# Reading an antibody interface on a bacterial NTF2 family protein

The target is a bacterial nuclear transport factor 2 family protein, or possibly one domain of it: MSKIEDDAACRDLAIRALRALDERDYDHVAASFDSDGIWERGGVELTGPAAVKGALEKRPPDLETRHITSNMTVDFTSNDLATVRYNLLAYAQTATQAYHLHAIFDATDQVLRDGECWRFSRRSVVASFATLG

The starting binder is an antibody Fv: VH: DVQLQESGPSLVKPSQTLSLTCSVTGDSVTSRLWSWIRKFPGNRLEYMGFVDLSGDGFYNPSLKSRISITRDTSKNQYYLDLNSVTTEDTATYYCANHSLTYWGQGTLVTVSA VL: DIVLTQSPATLSVTPGNSVSLSCRASQSILSYLHWYQQKSHESPRLLIKYASTLESGIPSRFSGSGSGTDFTLSINSVETEDFGMYFCQQGFDPLRTFGGGTKLEIK

Predicted structure:
């Protein structure tokens, strides 16, 4: 595949996983990870798809989220390894909290090639801006 | 290219501790999760456990009270310790990465009086 | 604890014929099912990853299918070099598990 096609696939992986998260398609989110993939969230590391799915299944049932990506770049370290970096705007709503911007994260996804597909080897976020409360 | 090599005794007496070393080349022992697997004489494979990126071990419940998996970053090695062995622990022992794509050649350990 | 049940335990086949090996998981593992071949005195060799993706260097007569709990490894036109043990392995839970194995032997 060309570098342009690989660039598009890496971006698509990140975007579709976030859409799946917002749609509560946790099987899709989990399936986006390599078997050893790590999702670092709030100082907790989730190792592998079972941990990812299990943690997501604990999200409050009234929580609605929209994750919006911006300023996305892809840097390849080899034909089979890339880093996707972006700003991630997380909007949230619950039964008791109206729709609001919850946080802006600096997001970093390390991705690796699996045949025609790409999978997360590591996802991490660092809060750049967050609402207090 | 990642390469793994098991080393340790080929014969251990019952009630002793089985201690094996896996030497890792081509990658840092701190960059991946690393596993131990064994194959019994009847061709059954058993996943024994792994050491994670923080150096914490996670173990098959059937072995939990007897097993320890640790690492030494300065030697780029990780280790298996299996306490209180019996003849039922006779097996070929393999080191491997956690995704089980890189394997050592295996080392036969016989537990016999 | 995720249990993988392989069947049959032994499969006798004449070279040139096709076979299928079964692996069933005790709970959904999505597509995190991998297939290994192990010949005498060798380490396990990865054949199929993520249920259906052929590992680089593995002959195209090998294929895999399934998702969730039921998985199949197929060998089209078995060759003499294919005889040996076959194991399924789940990569969904960090504590991996293997199936009991299927021995493929000459009829």
């Amino acid at each position: 595949m060309s570098k342009i096609e690989d660039d598009a696939a890496c971006r698509d992986l990140a975007i579709r996983a976030l859409r799946a998260l917002d749609e509560r398609d946790y099987d899709h989110v989990a399936a986006s990870f390599d078997s050893d993939g790590i999702w670092e969230r709030g100082g907790v590391e989730l190792t592998g798809p079972a941990a990812v799915k299990g943690a997501l299944e604990k999200r409050p049932p009234d929580l609605e989220t929209r994750h919006i990506t911006s300023n996305m770049t892809v840097d390849f370290t080899s034909n089979d390894l890339a880093t996707v970096r972006y700003n991630l705007l997380a909007y949230a709503q619950t039964a008791t909290q109206a729709y609001h911007l919850h946080a802006i994260f600096d997001a970093t996804d390390q991705v690796l090639r699996d045949g025609e597909c790409w999978r997360f080897s590591r996802r991490s976020v660092v809060a750049s801006f967050a609402t207090l409360g | 290219d990642v390469q793994l090599q098991e080393s340790g005794p080929s014969l251990v007496k019952p009630s002793q501790t089985l201690s094996l070393t896996c030497s890792v080349t081509g990658d840092s022992v701190t960059s991946r999760l690393w596993s131990w697997i064994r194959k019994f004489p009847g061709n059954r494979l058993e996943y024994m456990g792994f050491v994670d990126l923080s150096g914490d071990g996670f173990y098959n419940p059937s072995l939990k009270s007897r097993i320890s998996i640790t690492r030494d970053t300065s030697k780029n090695q990780y280790y298996l310790d299996l306490n209180s062995v019996t003849t039922e622990d006779t097996a070929t022992y393999y080191c491997a990465n956690h995704s089980l794509t890189y394997w050592g050649q295996g080392t036969l350990v016989t537990v016999s009086a | 604890d995720i249990v993988l049940t392989q069947s049959p335990a032994t499969l006798s086949v004449t070279p040139g014929n096709s076979v299928s090996l079964s692996c069933r998981a005790s709970q959904s593992i999505l597509s995190y099912l991998h297939w290994y071949q192990q010949k005498s005195h060798e380490s396990p060799r990865l054949l199929i990853k993520y249920a259906s993706t052929l590992e680089s260097g593995i002959p195209s007569r090998f294929s895999g299918s399934g998702s969730g709990t039921d998985f199949t490894l197929s060998i089209n036109s078995v060759e003499t070099e294919d005889f040996g043990m076959y194991f399924c392995q789940q990569g969904f839970d960090p504590l991996r598990t293997f199936g009991g194995g299927t021995k493929l032997e000459i009829k």

The site centered on a target loop running Phe33, Asp34, Ser35 and Asp36. On one side lay a helical surface with Asp27, Ala30, Ala31, Pro49, Ala50 and Lys53. On the other lay strand residues Arg113, Asp114 and Arg119, along with Gly115 in a loop.

All structures and binding effects here came from calculation rather than experiment. Antibody residues are marked HC (heavy chain) or LC (light chain) and numbered sequentially along each chain; unmarked residues belong to the target. Each design was built on, and compared with, the best one so far, called the parent sequence.

## Design 1: HC H98K

HC His98, in CDR-H3, lay against Asp36 and hydrogen-bonded to it. Replacing it with lysine was predicted to destabilize the complex greatly, and the starting sequence remained the parent.

The variant could not be placed reliably on the target, so there were no contacts to explain the loss. Lysine beside an aspartate is reasonable chemistry, but in this background a matching charge was evidently not enough.

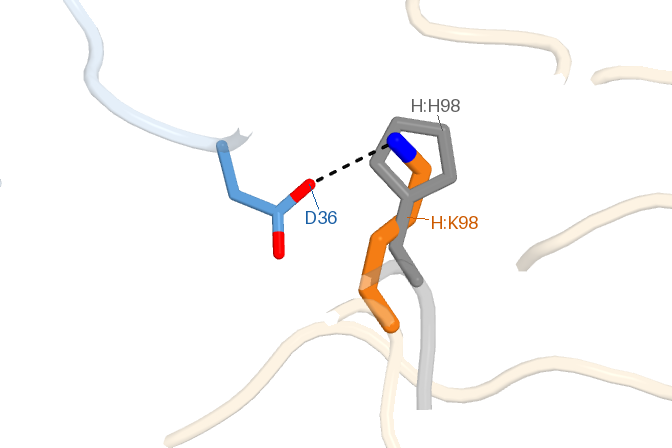
HC H98K beside Asp36, with the old side chain in gray, the new one in orange and target residues in blue. The close-ups each come from a single predicted structure, whose polar contacts are dashed; some don't hold up in repeat predictions, and the text doesn't count them.

## Design 2: LC Y32F + LC F92W

LC Tyr32, in CDR-L1, hydrogen-bonded to the backbone of Ala30, Ala31 and Phe33 and rested against Ala31, Ser35 and Pro49. LC Phe92, in CDR-L3, covered Pro49 and Ala50, with a backbone-to-backbone hydrogen bond to Ala50. The pair of substitutions was superior by the score and became the parent sequence.

LC Phe32 gave up the hydrogen bonds but nestled against Ala30, Ala31, Phe33, Ser35 and Pro49. LC Trp92 kept the old contacts and extended to Ala30 and Lys53. Alanine and proline offer a nonpolar surface, so broader aromatic coverage probably helped, though neither substitution was tested alone.

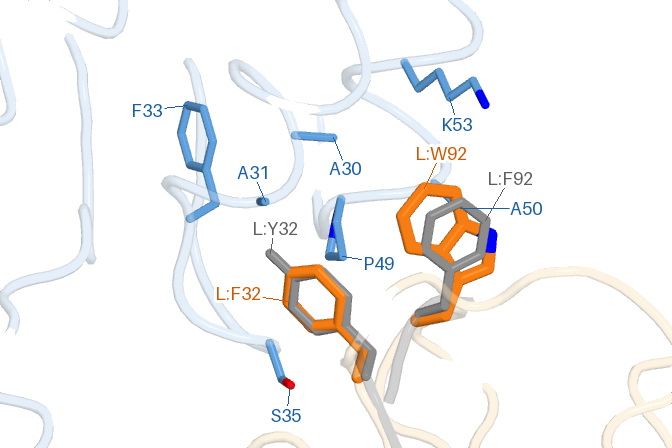
LC Y32F + LC F92W with Ala30, Ala31, Phe33, Ser35, Pro49, Ala50 and Lys53.

## Design 3: HC H98K + LC K49R

HC His98 still hydrogen-bonded to Asp36, while LC Lys49, a framework residue, formed a salt bridge with Asp114. Together, lysine at the first position and arginine at the second were predicted to stabilize the complex, and both were carried forward.

HC Lys98 now lay along Asp36 and formed a salt bridge with it, although HC Ser99 lost its backbone hydrogen bond there. LC Arg49 maintained the bridge to Asp114. The added charge pair was a plausible source of the gain. Since HC H98K had fared so poorly in design 1, its effect apparently depended on the surrounding sequence.

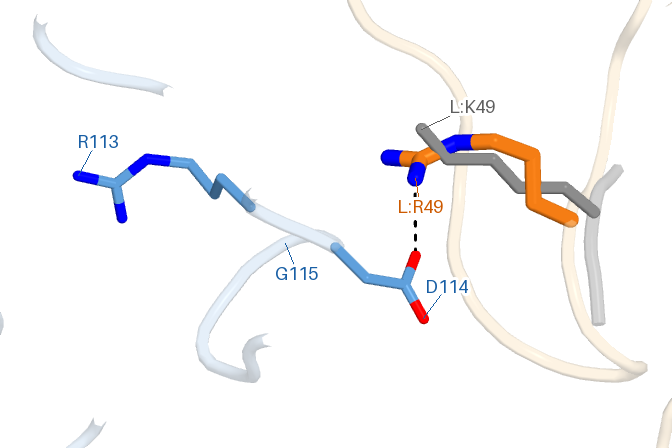
LC K49R with Arg113, Asp114 and Gly115.

## Design 4: LC R49K

This substitution restored lysine where LC Arg49 had paired with Asp114. The score was essentially unchanged, so the parent kept its arginine.

LC Lys49 formed the same salt bridge, while HC Lys98 lost its close packing against Asp36. Either positive side chain seemed adequate at LC position 49. That pointed to HC H98K as the main contributor in design 3, helpful once LC Phe32 and LC Trp92 were present.

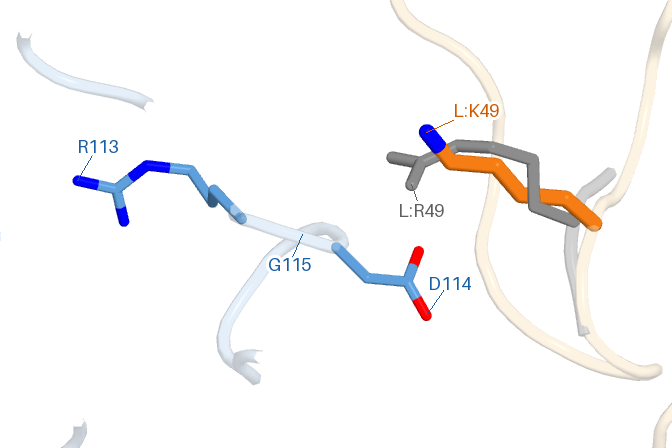
LC R49K with Arg113, Asp114 and Gly115.

## Design 5: LC R49K + LC P94S

LC Arg49 bridged to Asp114, and LC Pro94, in CDR-L3, only grazed Thr47. Changing both left the predicted stability about level, and the parent stayed in place.

LC Ser94 was just as peripheral as the proline. LC Lys49 only brushed Asp114 this time, which suggested that a firm salt bridge there was not essential.

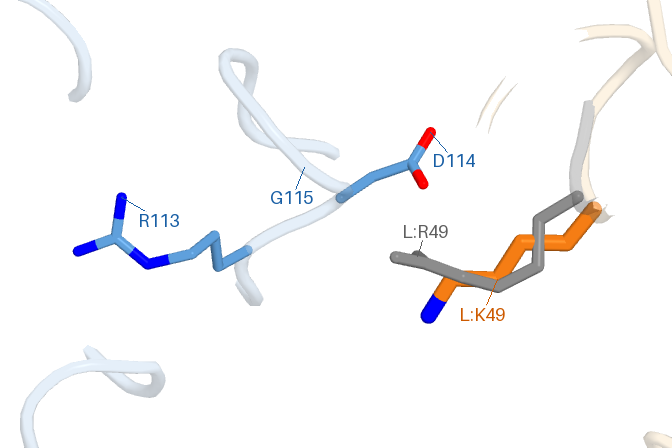
LC R49K near Arg113, Asp114 and Gly115.

## Design 6: LC G91S

LC Gly91, in CDR-L3, hydrogen-bonded to Ser35 through its backbone. Serine at this position proved superior by the score, giving a new parent sequence.

LC Ser91 bonded to Ser35 through its side chain, and LC Tyr50 gained a hydrogen bond to the same residue. In exchange, LC His34 lost its bond to Ser35, and HC Lys98 no longer packed closely against Asp36. A small hydroxyl group probably suited this polar spot by allowing a better arrangement of partners. Serine may also have made the loop less flexible than glycine did.

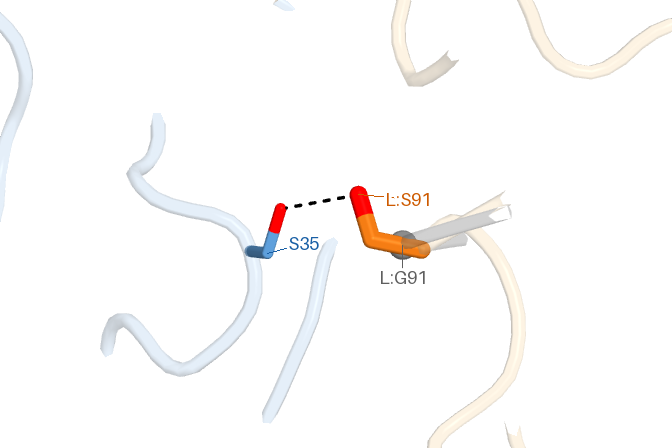
LC G91S beside Ser35.

## Design 7: LC E55V

LC Glu55, in CDR-L2, had no persistent contact with the target. Valine was neither superior nor inferior by the score and was not adopted.

It made no lasting contact either. Removing a negative charge might seem useful against an acidic site, but this one was probably too far away to matter.

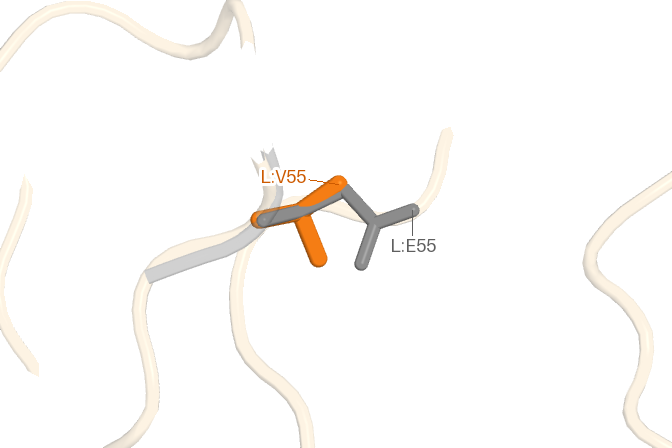
LC E55V, with no target residue close enough to be drawn.

## Design 8: LC F32I + LC Y50R

LC Phe32 sat against Ala30, Ala31, Ser35 and Pro49. LC Tyr50, in CDR-L2, hydrogen-bonded to Asp34 and to both the side chain and backbone of Ser35, while leaning on Asp114 and Arg119. Replacing the two was far inferior by the score, and the parent was retained.

The antibody shifted on the target. LC Ile32 touched only Pro49, and LC Arg50 bonded to the backbone of Ala31 and Phe33 while pressing its charge close to Arg119. New contacts appeared, including salt bridges from HC Arg32 to Asp80 and HC Lys98 to Asp34, but did not compensate. Lost aromatic packing and charge repulsion were both plausible causes and could not be separated.

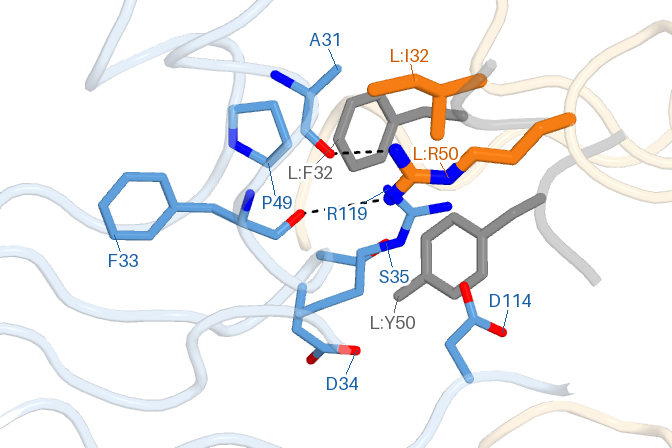
LC F32I + LC Y50R with Ala31, Phe33, Asp34, Ser35, Pro49, Asp114 and Arg119.

## Design 9: LC T53K

LC Thr53, in CDR-L2, rested against Asp114. Lysine here was predicted to destabilize the complex severely and was discarded.

LC Lys53 still touched Asp114 but formed no salt bridge, and the contacts did not explain so large a loss. Possibly the long, charged side chain fitted poorly beside an aspartate already paired with LC Arg49.

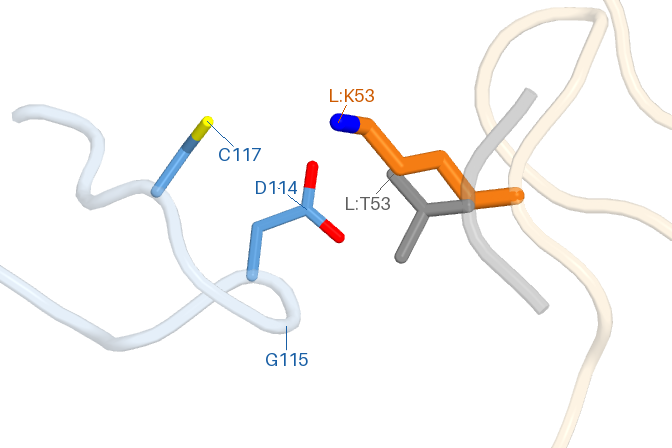
LC T53K with Asp114, Gly115 and Cys117.

## Design 10: HC F58Y

HC Phe58, in CDR-H2, did not consistently touch the target. With tyrosine the score hardly moved, so the parent was unchanged.

HC Tyr58 also stayed clear of the target, presumably leaving its added hydroxyl without a partner across the interface.

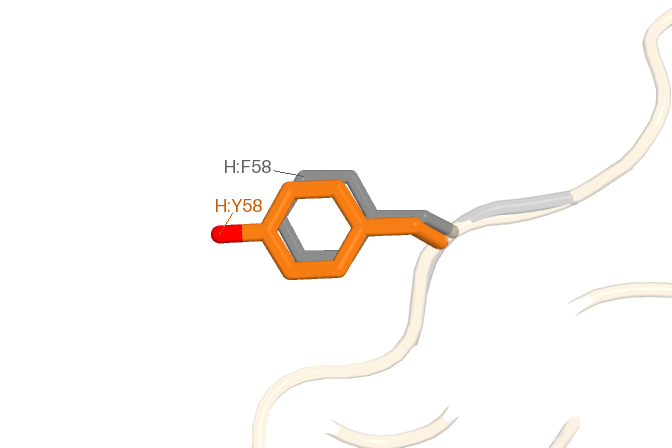
HC F58Y, with no target residue near enough to appear.

## Design 11: LC L30I + LC R96A

LC Leu30, in CDR-L1, lay against Asp27, and LC Arg96, in CDR-L3, formed a salt bridge with Asp36. The double substitution was markedly inferior by the score and was dropped.

LC Ile30 preserved the contact with Asp27, whereas LC Ala96 no longer engaged the target. The missing salt bridge was the likelier cause, although a cost from isoleucine's different branching could not be excluded.

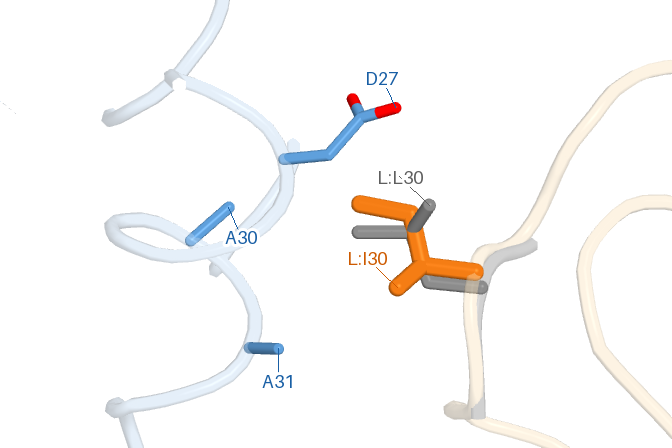
LC L30I with Asp27, Ala30 and Ala31.

## Design 12: LC R49K + LC W92F

LC Arg49 paired with Asp114, and LC Trp92 spanned Ala30, Pro49, Ala50 and Lys53. Returning both to their starting residues made little difference to predicted stability, and the parent stood.

LC Lys49 made only glancing contact with Asp114. LC Phe92 covered Pro49 and Ala50 and formed the backbone hydrogen bond to Ala50, while LC Leu30 picked up Ala30. The smaller ring seemed sufficient, perhaps because the leucine filled in. This hinted that LC Y32F had mattered more in design 2, though the background had since changed.

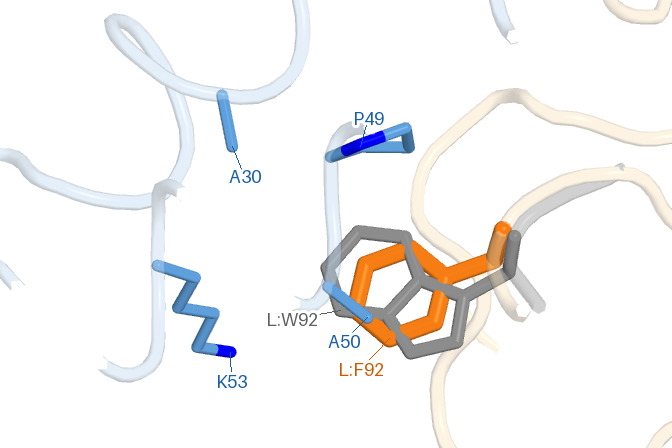
LC W92F with Ala30, Pro49, Ala50 and Lys53.

## Design 13: HC L33P + LC W92F

HC Leu33, in CDR-H1, touched Asp36, while LC Trp92 lay across the helical surface from Ala30 to Lys53. The variant was comparable to the parent by the score and did not replace it.

HC Pro33 had no stable target contact, but HC Lys98 moved back against Asp36. LC Phe92 and LC Leu30 behaved as in design 12. Both losses of bulk appeared tolerable, possibly because neighbors took over the contacts.

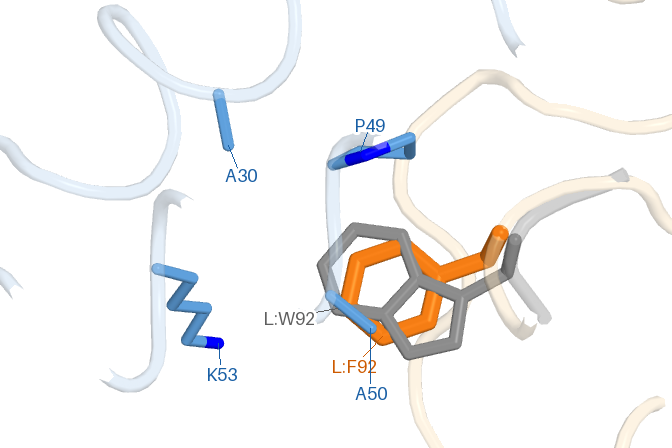
LC W92F against Ala30, Pro49, Ala50 and Lys53.

## Design 14: LC R96F

Here the LC Arg96 that bridged to Asp36 was exchanged for phenylalanine, with nothing else altered. The result was a large predicted destabilization, so arginine stayed.

No dependable binding mode emerged. Phenylalanine offers bulk but cannot pair with a carboxylate. Taken with design 11, this suggested that Asp36 needed its positive partner at LC position 96, even with HC Lys98 available.

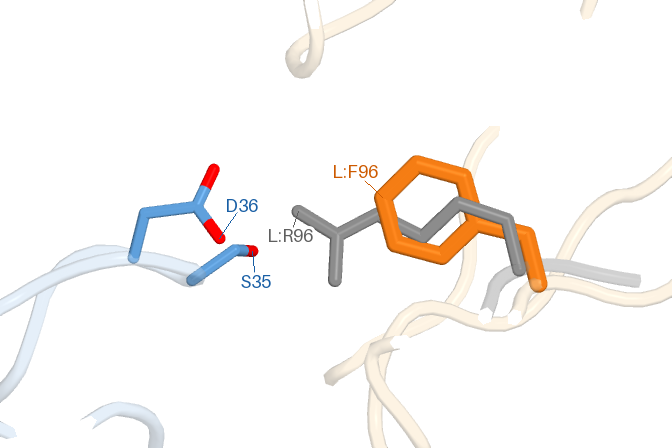
LC R96F laid onto the parent's pose, with Ser35 and Asp36.

## Design 15: HC S99V + LC Y50M

HC Ser99, in CDR-H3, only skimmed Asp36, whereas LC Tyr50 bonded to Asp34 and Ser35 and contacted Asp114 and Arg119. By the score this combination was greatly inferior, and it was set aside.

The placement of the antibody was too uncertain to read contacts. Methionine lacks tyrosine's ring and hydroxyl, making it the stronger suspect, but valine could also have disturbed CDR-H3.

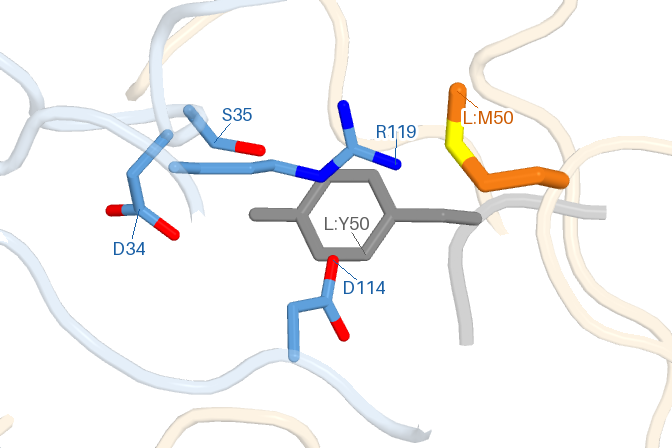
LC Y50M with Asp34, Ser35, Asp114 and Arg119.

## Design 16: LC L30Y

LC Leu30 made a simple packing contact with Asp27. Tyrosine in its place was predicted to destabilize the complex strongly, and leucine was kept.

LC Tyr30 retained that contact and added hydrogen bonds to Asp27 and Lys53. HC Lys98 also regained its packing against Asp36, but LC Phe32 lost Ala30. The larger ring may have crowded its neighbor, and exposed hydrogen bonds often gain little because they compete with water. The contacts alone did not account for the size of the drop.

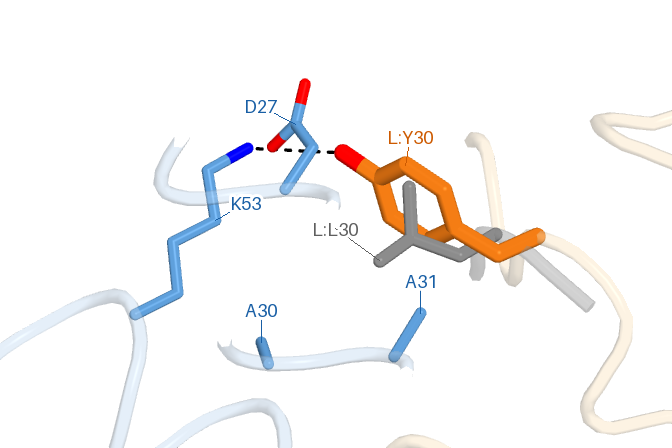
LC L30Y with Asp27, Ala30, Ala31 and Lys53.

## Design 17: LC F32R + LC R49K

LC Phe32 occupied the patch formed by Ala30, Ala31, Ser35 and Pro49, and LC Arg49 bridged to Asp114. Changing both gave a design far inferior by the score, leaving the parent as it was.

No trustworthy pose was obtained. Because LC R49K had been neutral in the earlier designs, LC F32R was the probable cause, putting a charged group where a ring had covered a largely nonpolar surface.

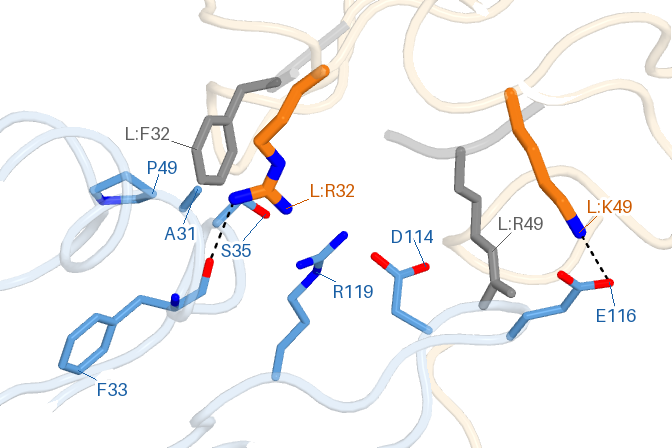
LC F32R + LC R49K with Ala31, Phe33, Ser35, Pro49, Asp114, Glu116 and Arg119.

## The resulting sequence

Design 6 was the best overall, carrying HC H98K + LC Y32F + LC K49R + LC G91S + LC F92W. It was far superior to the start by the score, and its interface was predicted with confidence.

Its sequence was: VH: DVQLQESGPSLVKPSQTLSLTCSVTGDSVTSRLWSWIRKFPGNRLEYMGFVDLSGDGFYNPSLKSRISITRDTSKNQYYLDLNSVTTEDTATYYCANKSLTYWGQGTLVTVSA VL: DIVLTQSPATLSVTPGNSVSLSCRASQSILSFLHWYQQKSHESPRLLIRYASTLESGIPSRFSGSGSGTDFTLSINSVETEDFGMYFCQQSWDPLRTFGGGTKLEIK

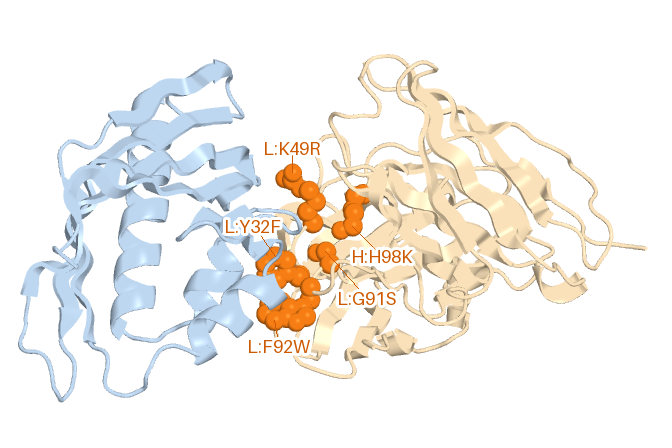
The whole final complex, with the target in pale blue, the binder in pale orange and side chains that differ from the start as orange spheres.

## What the predictions favor

Around Asp36, the predictions favored positive partners: LC Arg96 most clearly, and HC Lys98 once the light chain had changed. Around Asp34 and Ser35 they favored hydroxyl groups, with serine at LC position 91 and tyrosine at LC position 50, although that tyrosine was only ever replaced alongside another residue.

The surface formed by Ala30, Ala31, Pro49 and Ala50 was best served by aromatic rings, namely phenylalanine at LC position 32 and either tryptophan or phenylalanine at LC position 92. Near Asp114, arginine and lysine did equally well at LC position 49. The lightly engaged or distant positions, LC 55, LC 94, HC 33 and HC 58, tolerated the substitutions tried.

The predictions argued against removing LC Arg96, giving up the rings at LC positions 32 and 50, enlarging LC Leu30 to tyrosine, or replacing LC Thr53 with lysine. A nearby acid or an extra hydrogen bond did not by itself make a substitution favorable; the side chain apparently also had to fit among the contacts already there.